# Fitting an antibody Fv to the helical face of RaiA

A helical surface that mixes acidic and basic side chains with exposed hydrophobic ones poses an awkward problem: a binder has to cover the greasy patches without burying charges unpaired. The site here was such a surface on the bacterial ribosome-associated translation inhibitor RaiA. All structures and binding effects below are model predictions, not experimental findings.

Target sequence: MEVLIEGKDFIITDDVRNHINEKLSKLSFAEDKVTKIHFFISTTPISTTLCEIDVFVDHTKVFAQHEHNDWKIAITDAINKAHDLIIKERKKKKTSKLREARKKRQ

Starting Fv: VH: QVQLVQSGAEVKKPGSSVKVSCEASGVTLSNRGVSWVRQAPGQGLEWMGGIIASFGVINYAQKFQGRVTITADGLTSTVYMELSRLRSEDTAVYFCARNAGAGGFAFLRFGIWGQGTMVTVSA VL: DIQMTQSPSSLSASVGDRVTITCRASQSITYNLNWYQQKPGKAPSLLIFSADDLQSGVPSRFSGSGSGTDFTLTISSLQPEDFATYYCQQGYDVPATFGQGTKVEIK

Numbering is sequential along each chain. Binder residues are marked heavy or light; the others belong to the target.

## Step 1: heavy A106T

Heavy A106, in CDR-H3, hydrogen-bonded through its backbone to target N21. Introducing heavy A106T gave a steep decline in predicted binding, so the starting design stayed. The variant could not be placed reliably. Threonine's branched side chain may have fitted poorly in this particular setting.

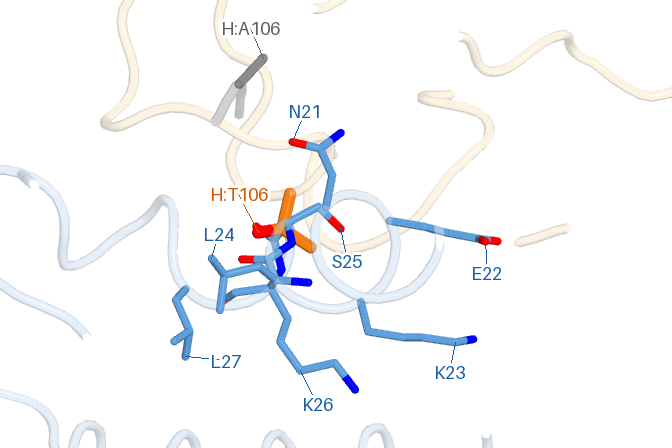
Heavy A106T is overlaid on the earlier pose beside target N21 to L27, with the old side chain gray, the new one orange and the target blue. In every panel, a dashed line is a polar contact in that particular model; the description keeps to bonds found in a majority of the models.

## Step 2: heavy N59Q + light T30L

Heavy N59, in CDR-H2, grazed target N21, while light T30, in CDR-L1, hydrogen-bonded to H83 and rested against H83 and I87. For this binder, the pair badly hindered modelled binding and was dropped. No dependable pose emerged. Leucine lacks threonine's hydroxyl, but the longer glutamine could equally have been responsible.

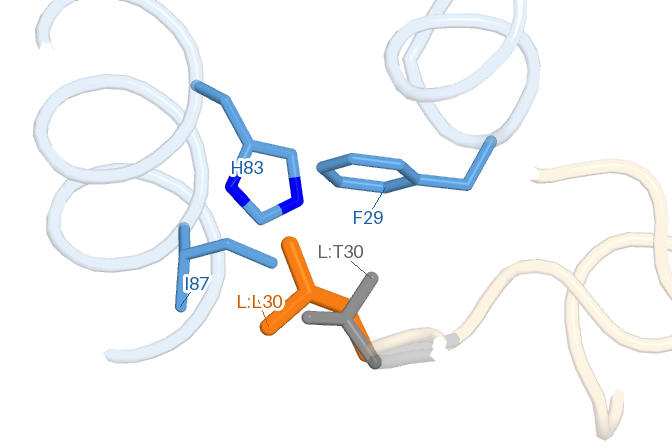
Light T30L is superimposed on the earlier pose near target F29, H83 and I87.

## Step 3: heavy G103S

Heavy G103, in CDR-H3, only brushed target M1 and V3. The serine variant was predicted to be a better binder than the running best, and replaced it. Serine made no lasting target contact, but heavy F107 came off S25 and light D53 no longer sat near the like-charged D32. Reduced repulsion or a less flexible loop might explain the gain.

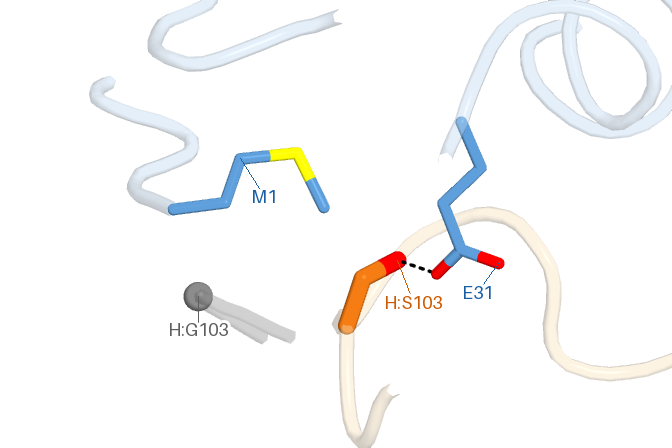
Heavy G103S is shown with target M1 and E31.

## Step 4: light Y31I

Light Y31, in CDR-L1, lay against target F29, I87 and R90. With isoleucine there, the computed hold on the target was far looser, and tyrosine stayed. Isoleucine reached the same residues, but light T30 lost its packing against I87, and light N32 its hydrogen bond to the F29 backbone. The broad ring probably helped position its neighbours.

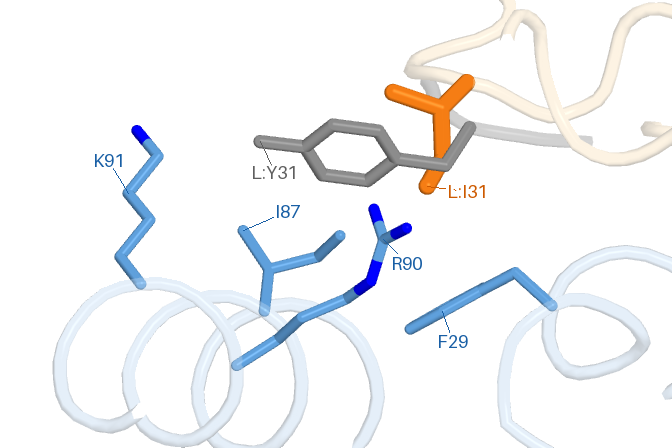
Light Y31I appears among target F29, I87, R90 and K91.

## Step 5: heavy N99Y

Heavy N99, at the base of CDR-H3, had no persistent contact with the target. Putting tyrosine there brought a large drop in predicted binding, and the mutation was discarded. The complex had no trustworthy arrangement to inspect, though a bulky ring could have disturbed the loop's footing.

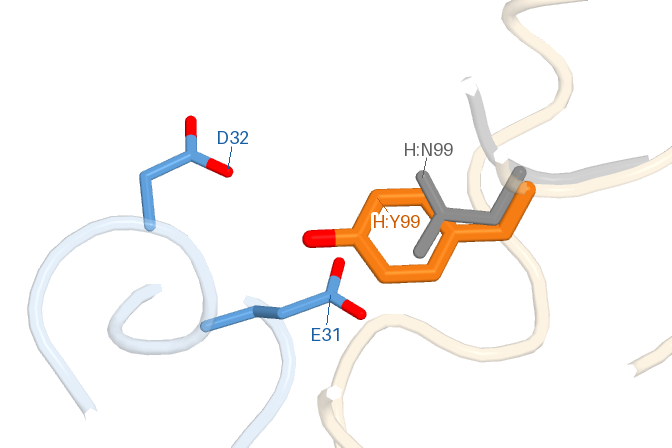
Heavy N99Y is laid onto the earlier pose near target E31 and D32.

## Step 6: light G91T + light V94I

In CDR-L3, light G91 skimmed target S25 and S28, and light V94 leaned on E22. Together the mutations helped modelled binding, and both joined the running best.

Light T91 hydrogen-bonded through its backbone to S25 and S28, and through its hydroxyl to S28, whereas light I94 only grazed E22 and S25. Heavy F55 gained contact with R17, and light Y92 lost its backbone bond to S25. Pairing with the target's serines is a plausible source of the gain, although neither mutation was tested alone.

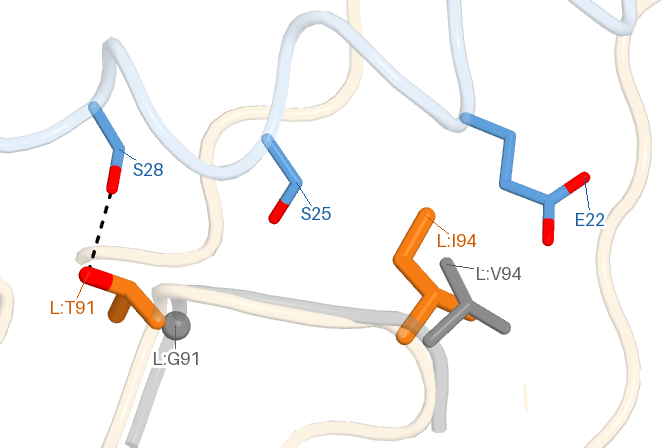
Light G91T + light V94I are drawn with target E22, S25 and S28.

## Step 7: light N32Y + light S50L

Light N32, in CDR-L1, packed against target K26 and F29 and hydrogen-bonded to their backbones and to S28. Light S50, in CDR-L2, also touched F29 and bonded to its backbone. The double variant was predicted to be a much worse binder than the running best and was set aside. Its placement was uncertain; larger side chains probably could not reproduce those close polar contacts.

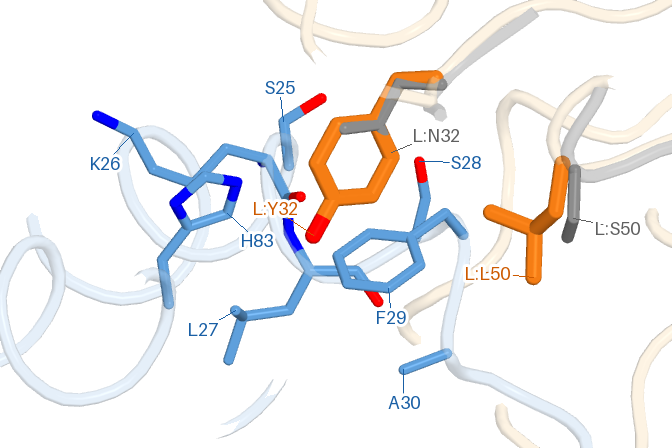
Light N32Y + light S50L are overlaid on the earlier pose beside target K26, S28 and F29.

## Step 8: light Y92L

Light Y92, in CDR-L3, rested on target K26, and their backbones shared a hydrogen bond. Changing it to leucine left the modelled grip much looser, so the running best stood. Leucine kept both interactions and added a backbone bond to S25, so the contacts do not explain the loss.

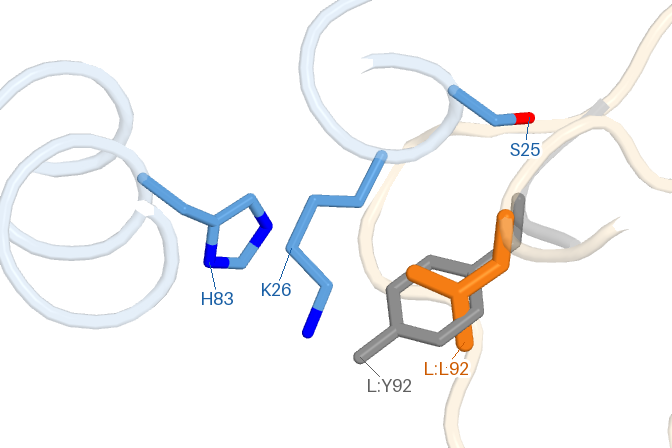
Light Y92L is shown with target S25, K26 and H83.

## Step 9: heavy F55N + heavy F105L + heavy F107S

Heavy F55, in CDR-H2, lay against target R17. In CDR-H3, heavy F105 covered V3, I20, N21 and L24, and heavy F107 covered M1, L24, S25, S28 and E31. Replacing all three produced a sharp decline in computed binding, and none was kept. No convincing pose remained. Losing so much aromatic surface probably mattered, but the blame cannot be divided.

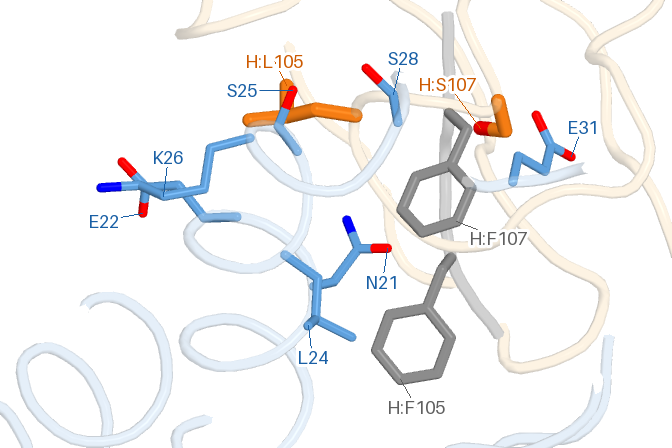
Heavy F105L + heavy F107S are superimposed on the earlier pose near target N21, L24, S28 and E31.

## Step 10: heavy N99R

By now heavy N99 lightly touched target E31. For this binder, arginine severely hindered predicted binding and was rejected. The variant found no reliable placement, despite the nearby acids. As with tyrosine, the loop's base may have lacked room.

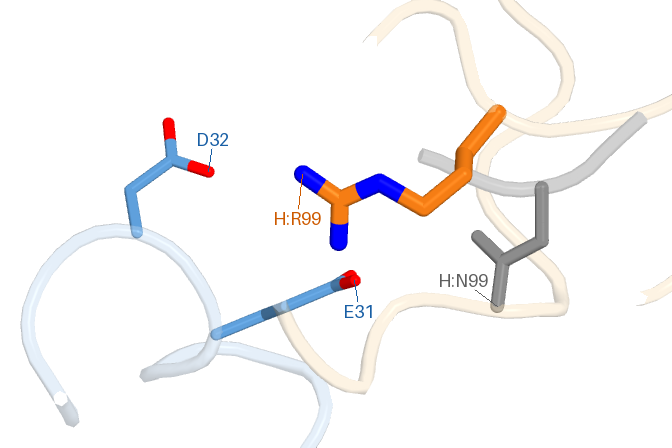
Heavy N99R is laid onto the earlier pose beside target E31 and D32.

## Step 11: heavy V57T + heavy G104S + light T91Q

Heavy V57, in CDR-H2, contacted target N21; heavy G104, in CDR-H3, had no steady partner; and light T91 bonded to S25 and S28. This variant was computed to be about as good a binder as the running best, which stayed in place.

Heavy T57 spread across R17, N18 and N21, and heavy S104 brushed the target's N-terminus and N21. Light Q91 kept the backbone bond to S25 but merely packed against S28, which also lost its bond to light N32. Heavy F105 traded I20 and N21 for M1 and L27. Gains and losses may have cancelled.

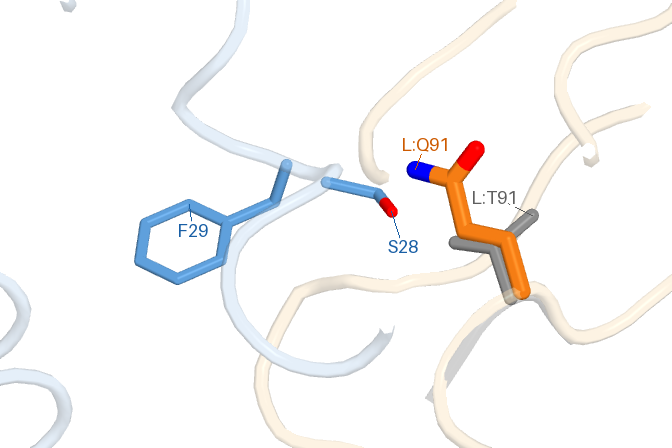
Light T91Q appears with target S28 and F29.

## Step 12: heavy V34I + heavy F55L + light T91D

Heavy V34, in CDR-H1, made no stable target contact, heavy F55 lay on R17, and light T91 bonded to S25 and S28. The predicted effect of these mutations was a far looser hold, and they were dropped.

Heavy I34 remained without a partner, and heavy L55 scarcely reached R17. Light D91 touched S28 without threonine's hydrogen bonds, while light N32 exchanged its bond to the F29 backbone for one to S25. A poorly compensated carboxylate is one possible cause.

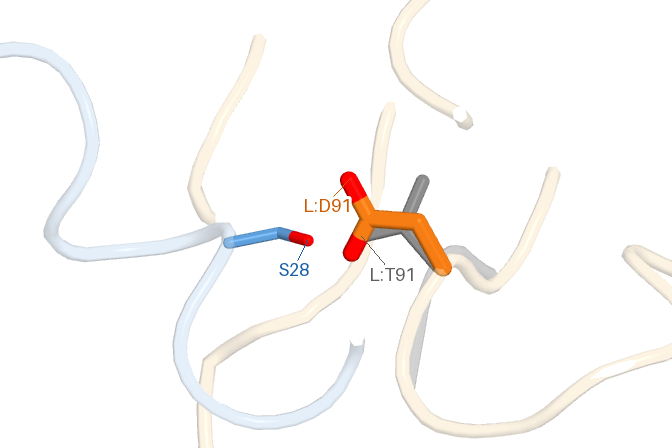
Light T91D is drawn beside target S28.

## Step 13: light N32S + light T91D

Between them, light N32 and light T91 hydrogen-bonded to target S25, K26, S28 and F29. Introducing serine and aspartate gave a large fall in modelled binding, leaving the running best unchanged. The pose was unresolved, but either mutation could have broken that polar network.

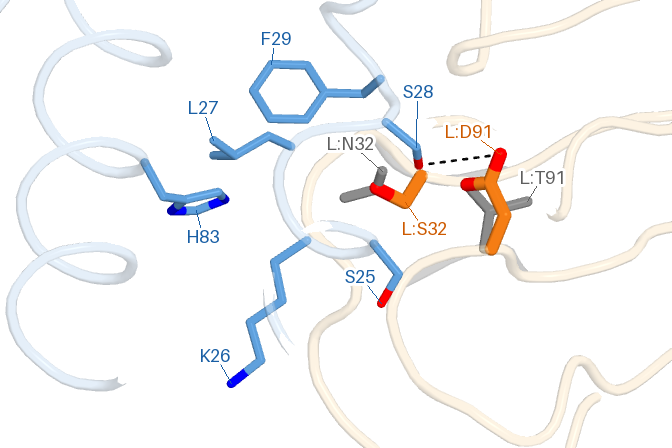
Light N32S + light T91D are shown with target S25 to F29 and H83.

## Step 14: heavy N99L + light Y92L

Heavy N99 grazed target E31, and light Y92 held K26 through packing and a backbone bond. The two leucines greatly hindered computed binding and were not retained. No credible pose emerged. Light Y92L had already been costly alone, so this said little about heavy N99L.

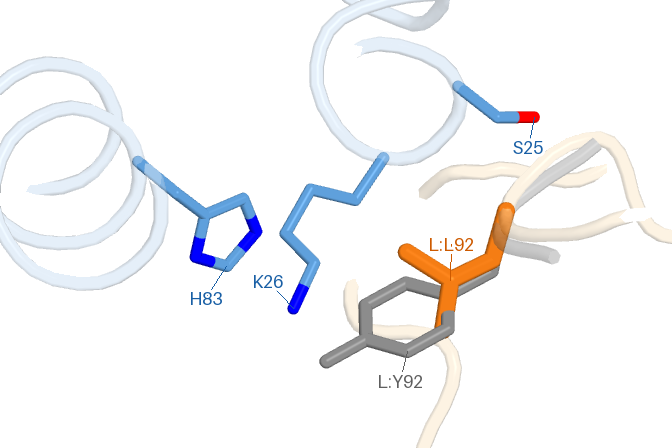
Light Y92L is overlaid on the earlier pose near target S25, K26 and H83.

## Step 15: heavy G56R + heavy A106T + light Y92E

Heavy G56, in CDR-H2, just reached target N18, heavy A106 now only brushed N21, and light Y92 still lay on K26. The variant was predicted to be a better binder than the running best, and all three mutations were kept.

Heavy R56 formed a salt bridge with D14, though it approached the like-charged R17. Light E92 preserved tyrosine's contacts with K26 and added a salt bridge to it, while heavy T106 hydrogen-bonded to E31. Heavy N59 and heavy F105 gained bonds to N18 and N21 respectively, and heavy F55 left R17. Charge pairing plausibly contributed, but no mutation was isolated. Heavy A106T had fared badly in step 1, so its effect may depend on its surroundings.

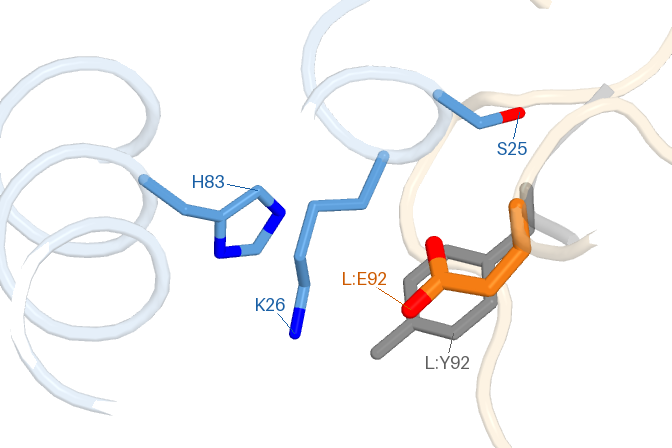
Light Y92E appears with target S25, K26 and H83.

## What this target asks of a binder

The best design came from step 15 and was predicted to bind far better than the start, with a confidently modelled interface. It carried heavy G56R + G103S + A106T and light G91T + Y92E + V94I.

Final Fv: VH: QVQLVQSGAEVKKPGSSVKVSCEASGVTLSNRGVSWVRQAPGQGLEWMGGIIASFRVINYAQKFQGRVTITADGLTSTVYMELSRLRSEDTAVYFCARNAGASGFTFLRFGIWGQGTMVTVSA VL: DIQMTQSPSSLSASVGDRVTITCRASQSITYNLNWYQQKPGKAPSLLIFSADDLQSGVPSRFSGSGSGTDFTLTISSLQPEDFATYYCQQTEDIPATFGQGTKVEIK

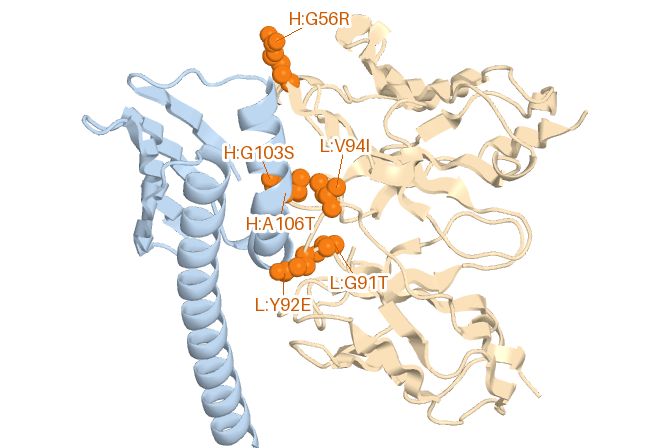
The whole final complex shows the target in pale blue and the binder in pale orange, with side chains that differ from the start as orange spheres.

The predictions favored compact polar residues at light 32, 50 and 91, hydrogen-bonding to the target stretch from S25 to F29. On either side they favored aromatic cover, with light Y31 over F29, I87 and R90 and, on less direct evidence, heavy F105 over V3, I20 and L24. The preferred design also matched charges: heavy R56 with D14, heavy R109 with D32, light E92 with K26, and light D52 with R90 and K94.

They disfavored tyrosine or arginine at heavy 99, isoleucine at light 31 and leucine at light 92. Aspartate at light 91, added bulk at light 32 and 50, and removal of the heavy-chain interface phenylalanines also looked unfavorable, though these were tested only in combinations.